# Reading the interface of a minibinder against MRG2

The target is the plant protein MRG2 (isoform X1, from Pentapetalae): MENSKTNSDVSENSNSNSSSNTEIENYNISVSPYTEGEKVFAYHTTCIYEAKVRQIEYKHKRWRFYLHYLGWKKSWDEWVVLDRLMKHTEENMRIKLALDEKYGNDKNARKPRASSKASNGARGRKRKNDSVIKEKSGVLPDKLVNILIPLTLKKQLVDDFEFITHLGKLVKLPRTPNVNDIFKKYFDYRLKKSGSISDSAEEIMKGLCCYFDKALPVMLLYNNEREQYQEACPNNTVPSSIYGAEHLLRLFVKLPELLIHANIEGDTLIELQTQILDFLRFLRKSQRSFFLSSYHVPEDIENNINKQLFCIAHNIT

The starting design is a 63-residue minibinder: MTKKEKKIKMEYAIFKFFQGFYSLIEKGFFDLSPEEQKKLAEENNKEVDEEFEKDREEFLKRF

The predicted pose of the binder on its target:
């Protein structure tokens, strides 16, 4: 019999201490993993750039870092969270170079400035470059597509994937609020906060809702959701009247791939990104009320389990 | 351009962008490799530009 006592304290202690000493020993939340003045690598869009930490802030139980990107204008300096940062190591330099080769192999890959087709060609002539920037909107780096999904919504997307594909669960339909209701609640939120909503913001939200309706049956469903879709959306039913935030959020994962190829003017692209980011922040603020914390087991799976239990009970007697 | 004309131009550009977007989805854009996606998008942008240039004058008459 298993009467042996175990000496597991040594293995447990070594597991907790055998982690990488330099990167992992900074798990203490009260100690910043980076220091002011430290040179780092930082994610920006699809690539990694060299930056310097200018300021460090611990607020709301998380670290924030004010970065200056080396060789960029100070107007690009920004606050970022820890997930954006990497230590300045040779290994991370190799990762940067690999991403540069894959996504950033032109003269502007190093400096995503509005006028930076030749980084040093315009040195010290900033005030004259304003009109050139406006005329040469196509000179910008391959359109800066920056749809940053907030971290807690990224975690929601991971949980959504796990519930559907690994656990075989489904979102119970119809959802309340549905996608139409969510956009109406967003407009109410904007009106209360700002007193008005611009015509461009309305057009963008109408476009997103119509996009959702067209995209859902084509690209927003996992394979095991397709039978449910056929039952929930008979003829003349639009997905936005049935589905909710869980499926709406999936839309924003694919959106950057379409935006990067669009022939769209710079001012219009900036407006699209601004309004979409504001909407995503609204989804984050309303996350607990819009998203299910757990999904349900499909009725036919549950019925099959109950039938098997009945057969088991019948046969053991 | 006046402030009103710039606003109307932006609304038109947003509308046109989404129509092009819907067209790409219908053509199976997300099932393609990155190089095929680029080619399809370039062709689709040309088609959308041509279609909407014919209608641009009519749209702007409203303003």
């Amino acid at each position: 019999m298993e009467n042996s006592k175990t000496n597991s304290d040594v293995s447990e202690n070594s597991n907790s201490n055998s982690s990488s000493n330099t990167e992992i020993e900074n798990y203490n939340i009260s100690v910043s993993p980076y220091t002011e003045g430290e040179k780092v690598f930082a994610y920006h869009t699809t690539c990694i750039y060299e930056a310097k930490v200018r300021q460090i802030e611990y607020k709301h139980k998380r670290w924030r870092f004010y970065l200056h990107y080396l060789g960029w204008k100070k107007s690009w300096d920004e606050w970022v969270v820890l997930d954006r940062l990497m230590k300045h190591t040779e290994e991370n330099m190799r990762i940067k170079l690999a991403l540069d080769e894959k996504y950033g192999n032109d003269k502007n890959a190093r400096k995503p400035r509005a006028s930076s087709k030749a980084s040093n060609g315009a040195r010290g002539r900033k005030r004259k470059n304003d009109s050139v920037i406006k005329e040469k909107s196509g000179v910008l780096p391959d359109k800066l597509v920056n749809i940053l999904i907030p971290l807690t919504l990224k975690k929601q997307l991971v949980d959504d994937f796990e519930f559907i594909t690994h656990l075989g669960k489904l979102v119970k339909l119809p959802r309340t609020p549905n996608v139409n209701d969510i956009f109406k609640k967003y407009f109410d939120y904007r009106l209360k906060k700002s007193g008005s909503i611009s015509d461009s913001a309305e057009e963008i939200m109408k476009g997103l809702c119509c996009y959702f309706d067209k995209a859902l049956p084509v690209m927003l469903l996992y394979n095991n959701e397709r039978e449910q879709y056929q039952e929930a959306c008979p003829n003349n039913t639009v997905p936005s009247s049935i589905y909710g935030a869980e499926h709406l959020l999936r839309l924003f994962v694919k959106l950057p791939e379409l935006l990067i190829h669009a022939n769209i003017e710079g001012d219009t692209l900036i407006e699209l990104q601004t309004q979409i980011l504001d909407f995503l922040r609204f989804l984050r603020k309303s996350q607990r009320s819009f998203f299910l914390s757990s999904y349900h087991v499909p009725e036919d799976i549950e019925n099959n389990i109950n039938k098997q239990l009945f057969c088991i009970a019948h046969n053991i007697t | 351009m006046t402030k009103k004309e710039k606003k109307i131009k932006m609304e038109y550009a947003i509308f046109k962008f989404f129509q092009g977007f819907y067209s790409l989805i219908e053509k199976g854009f997300f099932d393609l490799s990155p190089e095929e996606q680029k080619k399809l998008a370039e062709e689709n942008n040309k088609e959308v530009d041509e279609e909407f240039e014919k209608d641009r004058e009519e749209f702007l008459k409203r303003f």

The site is mostly helical. Target residues I204, L208, Y211, L258, L259 and L272 form a hydrophobic surface, bordered by acidic D199, E203, E257, D267 and E271. The binder lays helix 1 along this surface, while the following loop and helix 2 reach target H261 and its neighbours. All structures and binding effects described here are computed, and none has been measured.

Each step makes one or two substitutions in the reference, meaning the best design so far.

## Step 1: Y22M and I25L

In binder helix 1, Y22 hydrogen-bonds to the backbone of target G207 and rests against C210, Y211 and K214. Binder I25 touches target Y211 and V218. The predicted verdict on the pair is essentially unchanged binding, so the starting design remains the reference.

M22 keeps the packing but loses the hydrogen bond, while L25 additionally reaches target K214, A215 and M219. A loss and a gain may cancel, or both may matter little.

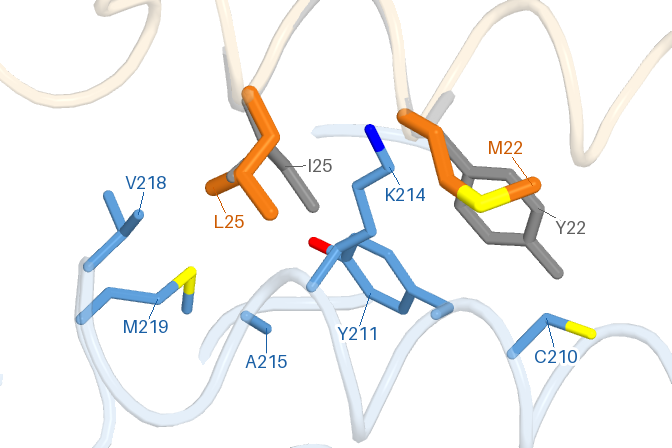
Y22M and I25L by target C210, Y211, K214, A215, V218 and M219, with the old binder overlaid on the new pose, old side chains gray, new ones orange and target residues blue. These views use one predicted model apiece and draw its polar contacts as dashes; the description keeps to bonds found in a majority of the models.

## Step 2: F18V

Binder F18, in helix 1, sits against target I204, G207, L208 and L272. The F18V variant is predicted to bind far less tightly than the reference and is dropped.

It has no reliably modelled placement on the target. Valine is hydrophobic too, but is probably too short to cover the surface that the ring does.

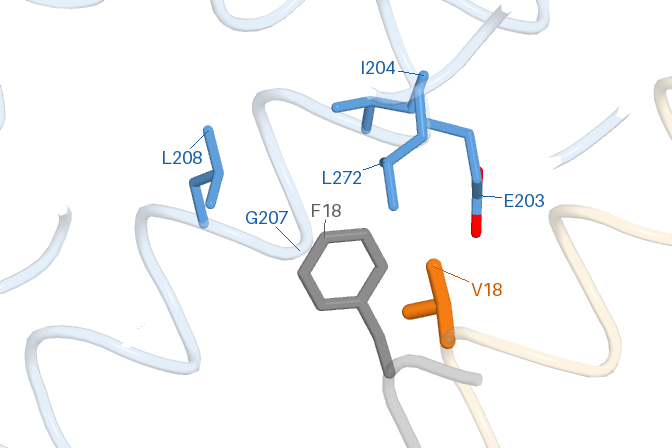
F18V beside target E203, I204, G207, L208 and L272.

## Step 3: A13Q and S33T

Binder A13, in helix 1, touches target T268, while loop residue S33 has no lasting target contact. This variant is expected to bind on par with the reference, which stays.

Q13 packs against and hydrogen-bonds to target E265 and T268, and T33 remains off the interface. Hydrogen bonds at an interface edge often just replace bonds to water, which may be why these bring no clear benefit.

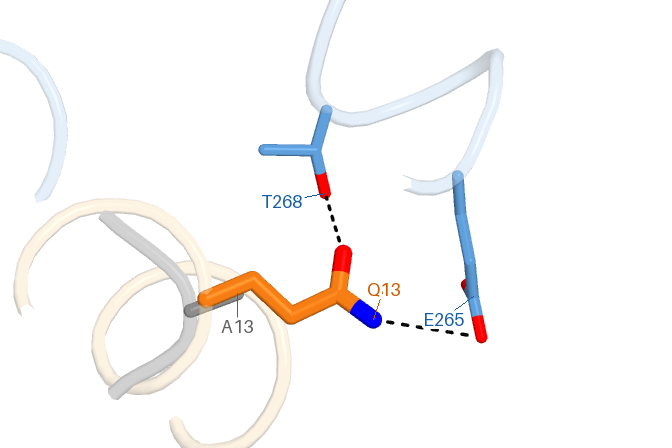
A13Q beside target E265 and T268.

## Step 4: F18H

Histidine replaces binder F18, the ring lying on target I204, G207, L208 and L272. The computed verdict on F18H is greatly reduced binding, and F18 is retained.

No dependable pose emerges. Histidine is flat and aromatic but also smaller and more polar, so a ring alone seems insufficient. Together with F18V, this suggests that the patch needs both bulk and a nonpolar surface.

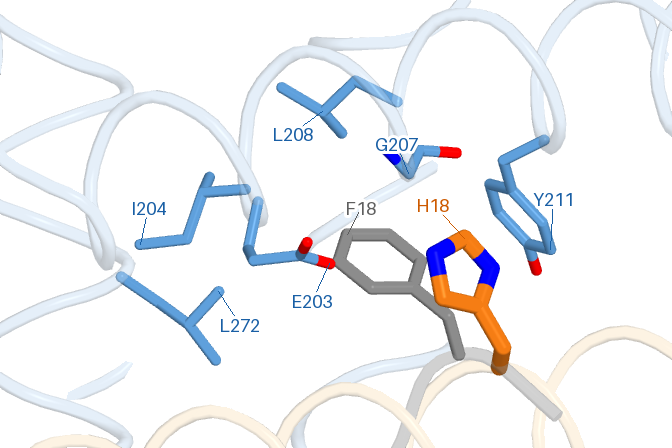
F18H among target E203, I204, G207, L208, Y211 and L272.

## Step 5: K7N and I14M

In binder helix 1, K7 forms a salt bridge with target D199, and I14 contacts target S200, E203 and I204. As modelled, this variant binds less tightly than the reference, so neither substitution is kept.

N7 makes no persistent contact. M14 keeps E203 and I204 but trades S200 for target T268, E271 and L272, while binder M10 picks up S200. The cost could come from the missing salt bridge, from replacing a compact side chain with a flexible one, or from both.

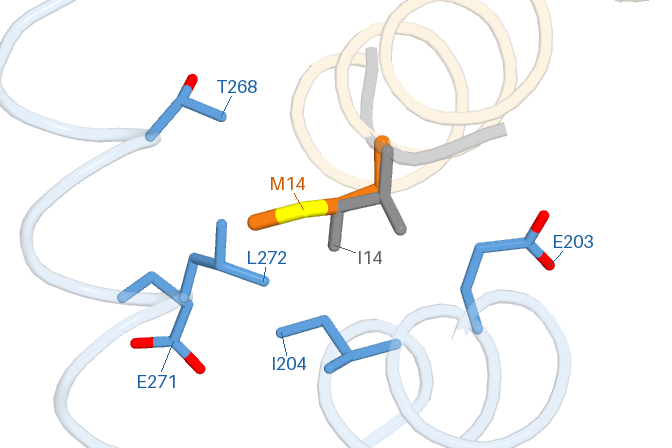
I14M by target E203, I204, T268, E271 and L272, with the old binder overlaid on the new pose.

## Step 6: A41V

Binder A41, in helix 2, lies against target H261. The A41V variant is expected to show weaker binding than the reference and is set aside.

V41 still touches H261, but the binder shifts and its N45 stops packing against target N263. The gap probably suits a methyl group, with branched valine nudging the helix out of place.

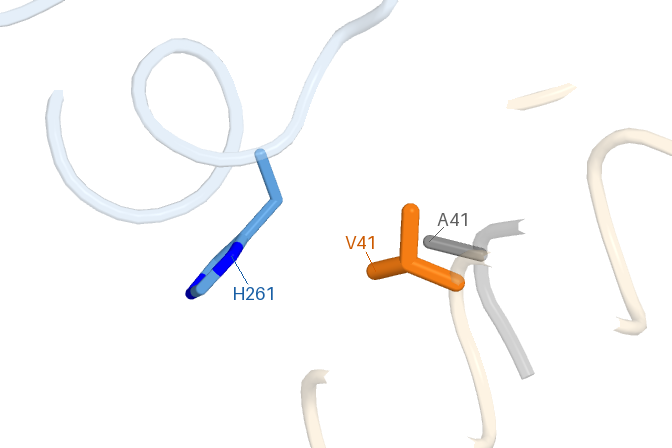
A41V beside target H261.

## Step 7: A13R and I25L

Binder A13 touches only target T268, and binder I25 meets target Y211 and V218. The predicted verdict on this pair is improved binding, and the variant becomes the reference.

R13 forms a salt bridge with target D267, hydrogen-bonds to T268 and lies against E265. L25 again adds target K214, A215 and M219. Elsewhere, binder F63 gains target E203, and binder K7 loses target D199. Broader packing at position 25 and a better match to the acidic edge at position 13 are both plausible contributors, but this step cannot separate them.

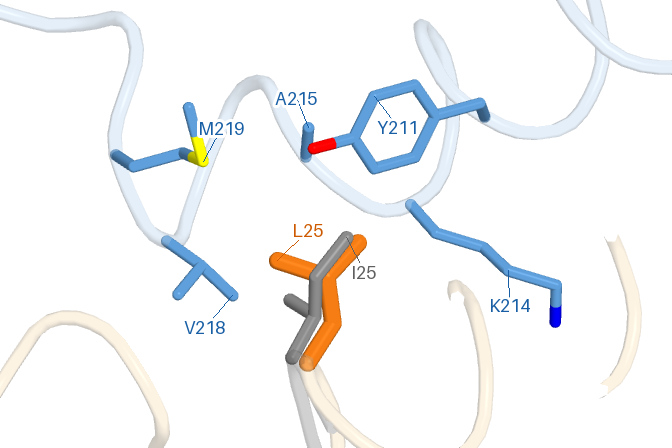
I25L by target Y211, K214, A215, V218 and M219, with the old binder overlaid on the new pose.

## Step 8: R13H

Binder R13 engages target E265, D267 and T268. The R13H variant is computed to bind about as tightly as the reference, so R13 stays.

H13 touches only T268. The pose moves, letting binder E11 hydrogen-bond to the backbone of target S200 and binder K38 reach target H261. Either these contacts compensate, or the arginine's salt bridge is worth little to begin with.

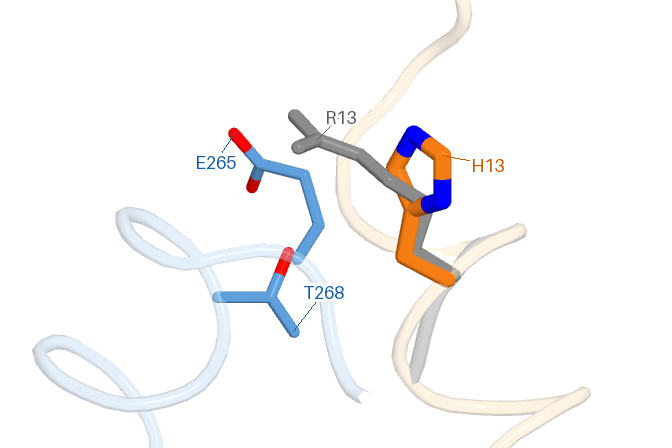
R13H by target E265 and T268, with the old binder overlaid on the new pose.

## Step 9: E26Y

Binder E26, near the end of helix 1, only grazes target K214. The E26Y variant is expected to show much weaker binding than the reference and is dropped.

Y26 reaches target V218, but the pose shifts. Binder R13 loses its salt bridge to target D267, and binder F63 loses target E203. Accommodating the bulky ring probably disturbs the wider interface, and removing a negative charge near K214 may add to the cost.

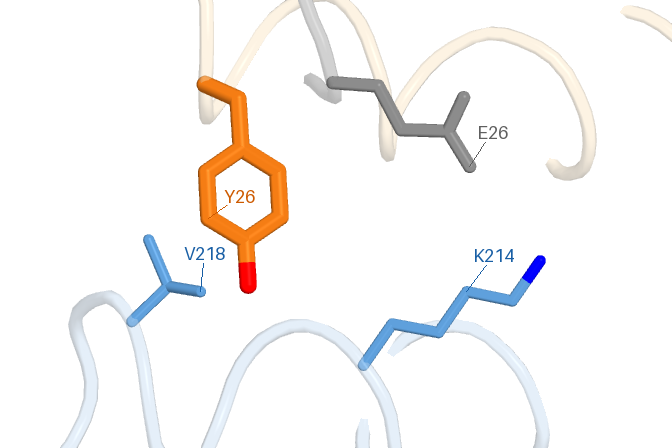
E26Y beside target K214 and V218.

## Step 10: F21A

Binder F21, in helix 1, presses against target Y211, L255, L258 and L259. The computed verdict on F21A is improved binding, making this the new reference.

A21 retains Y211 and L258. Binder F17 now reaches L258 as binder L24 and F30 lose it, and binder Q37 gains a hydrogen bond to target E257. The large ring may crowd the interface, so that removing it lets the neighbours settle. A well-connected side chain is not necessarily a well-fitting one.

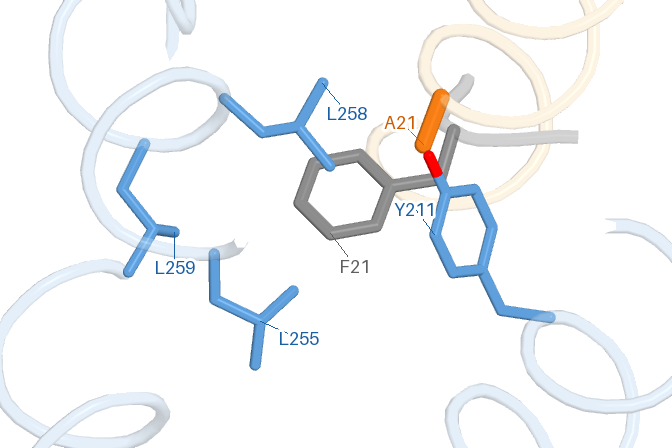
F21A among target Y211, L255, L258 and L259.

## Step 11: G28D and F30I

Both positions are in the binder's loop, where G28 has no stable target contact and F30 rests on target M219, K254 and E257. This variant is predicted to bind far less tightly than the reference, and both substitutions are discarded.

The pose is too uncertain to assign contacts. Isoleucine may fail to replace the ring's packing, or the loop may need a backbone shape that glycine adopts most easily.

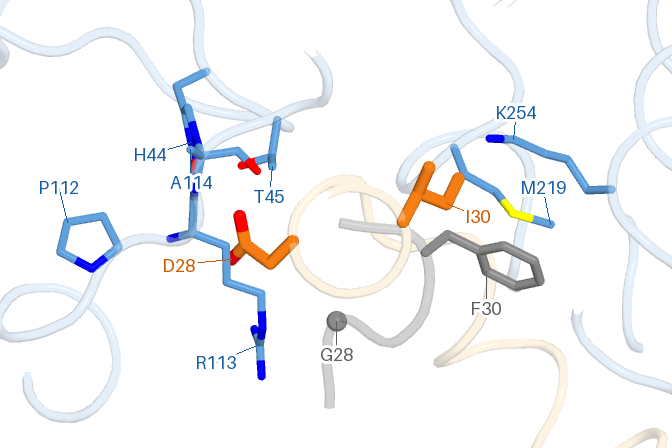
G28D and F30I overlaid on the earlier pose, with target H44, T45, P112, R113, A114, M219 and K254.

## Step 12: F18L and A21S

Binder F18 now contacts target I204, G207, L208, Y211 and L272, and binder A21 touches target Y211 and L258. The variant is expected to show much weaker binding, so the reference stands.

It finds no convincing position on the target. A poor fit for leucine would agree with the earlier substitutions of F18, but serine also brings a hydroxyl to a nonpolar spot, so the blame cannot be assigned.

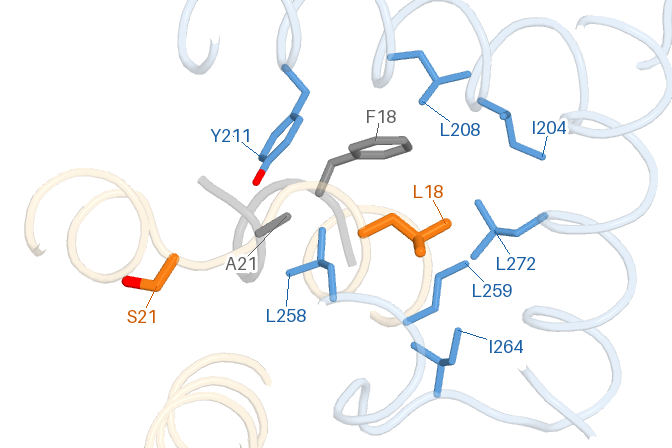
F18L and A21S overlaid on the earlier pose, with target I204, L208, Y211, L258, L259, I264 and L272.

## Step 13: G28E

Binder G28, which has no consistent partner on the target, is now replaced on its own. The predicted verdict on G28E is sharply reduced binding, and glycine stays.

There is no trustworthy pose, and lost contacts cannot explain the result. The loop may depend on glycine's backbone freedom, or there may be no place for an acidic side chain here. Either would also fit step 11.

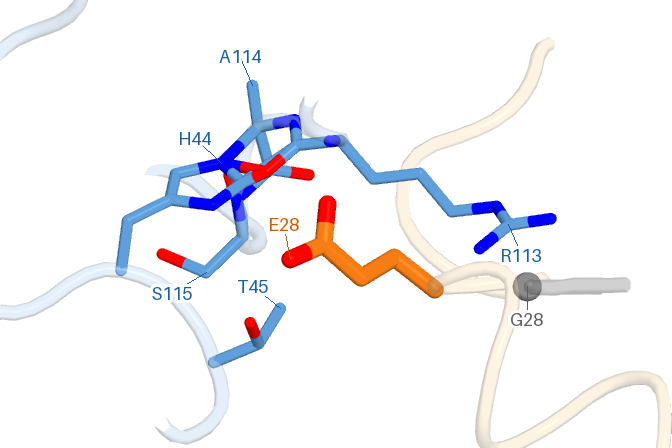
G28E overlaid on the earlier pose, with target H44, T45, R113, A114 and S115.

## Step 14: E11L and Q37L

Binder E11, in helix 1, touches target D199 and E203, with its negative charge close to that of D199. Binder Q37, in helix 2, hydrogen-bonds to target E257. As modelled, the variant binds far less tightly than the reference and is not kept.

L11 contacts target D199 and S200, while L37 lies against target E257 and H261 without the hydrogen bond. Binder A41 moves from target H261 to A262, binder R13 gains packing on target T268 but loses its salt bridge to D267, and binder F63 leaves target E203. Covering E257 with a nonpolar group could be costly, though this pair alone cannot show which leucine is responsible.

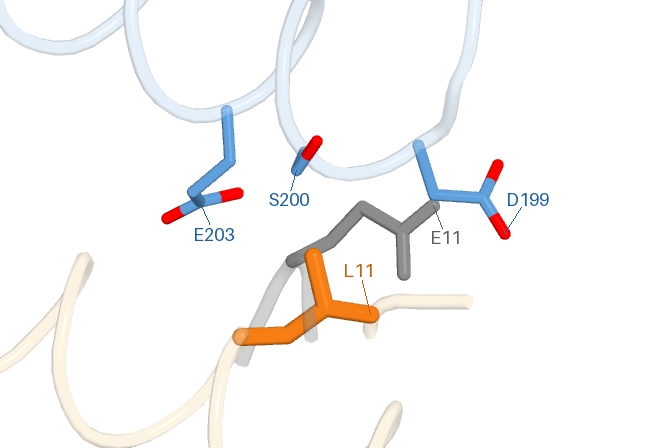
E11L beside target D199, S200 and E203.

## Step 15: E11L and D55N

Binder E11, next to target D199 and E203, is replaced again, this time with binder D55, a helix 2 residue without regular target contact. This variant is expected to show stronger binding than the reference and takes its place.

L11 packs against target D199, S200 and E203, binder R13 adds packing on target T268, and N55 stays off the interface. Relief of charge repulsion at position 11 is a likely reason, although D55N also removes a negative charge and neither is tested alone. Since E11L appears in both steps, Q37L becomes the main suspect in step 14.

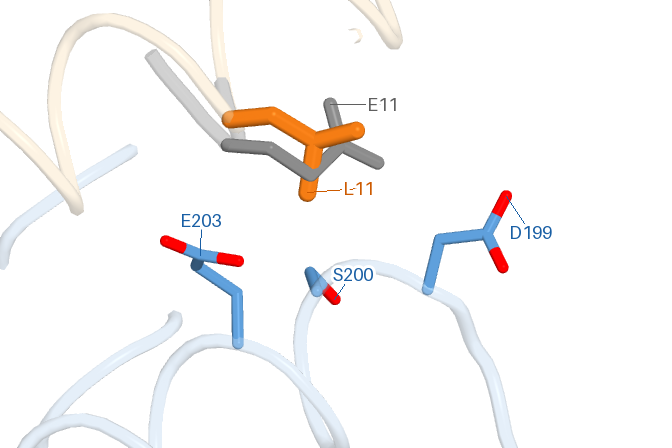
E11L with target D199, S200 and E203.

## Step 16: F17M and F18Y

In helix 1, binder F17 contacts target L258, L259, A262, I264 and L272, and binder F18 contacts target I204, G207, L208 and L272. The computed verdict on the pair is greatly reduced binding, so both phenylalanines stay.

No reliable complex is predicted. Methionine may fill the space less well than a rigid ring, and tyrosine may push a hydroxyl into a nonpolar patch. Their separate effects are unknown.

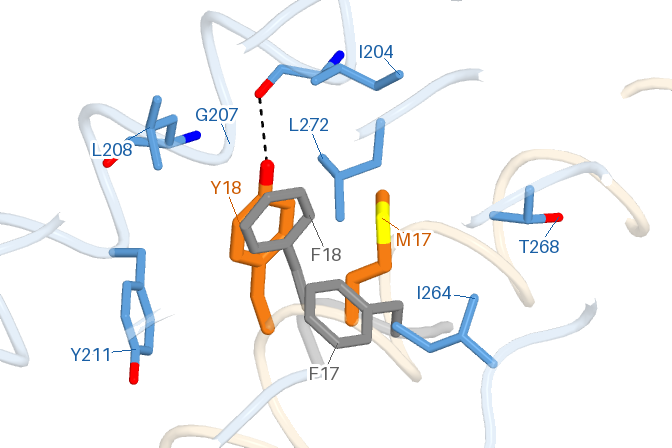
F17M and F18Y among target I204, G207, L208, Y211, I264, T268 and L272.

## The best design and what the target favors

The best design overall comes from step 15 and carries E11L, A13R, F21A, I25L and D55N: MTKKEKKIKMLYRIFKFFQGAYSLLEKGFFDLSPEEQKKLAEENNKEVDEEFEKNREEFLKRF

It is predicted to bind far better than the start, with a confidently modelled interface. In this final model, binder K7 has its salt bridge to target D199, and binder R13 pairs with target E265 instead of D267.

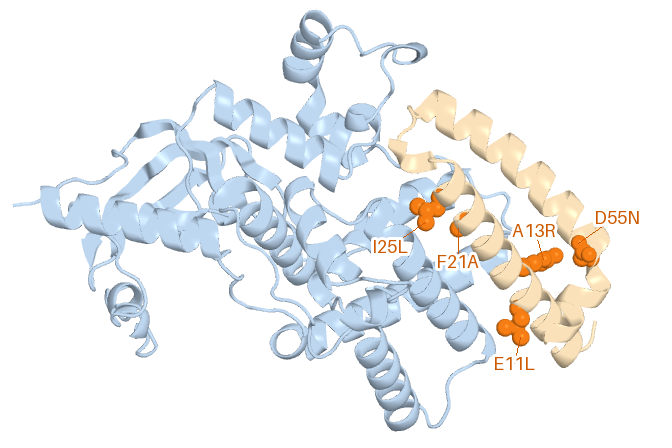
The whole final complex, with the target pale blue, the binder pale orange and the side chains that differ from the start as orange spheres.

The predictions favor a hydrophobic face on binder helix 1, built around F17 and F18 and supported by M10, I14, Y22 and L25. The evidence is clearest for F18, where valine and histidine each fare far worse on their own. Small side chains matter too, since alanine is preferred to phenylalanine at binder position 21 and to valine at 41.

Along the target's acidic border, the favored binder has K7, uncharged L11, arginine or histidine at 13, and Q37 as a hydrogen-bond donor to target E257. Its loop keeps G28 and aromatic F30, although F30 is never varied alone.

The predictions argue against smaller or more polar residues at binder position 18, a bulky ring at 21 or 26, an acidic residue at 28, extra bulk at 41 and, probably, a nonpolar side chain at 37.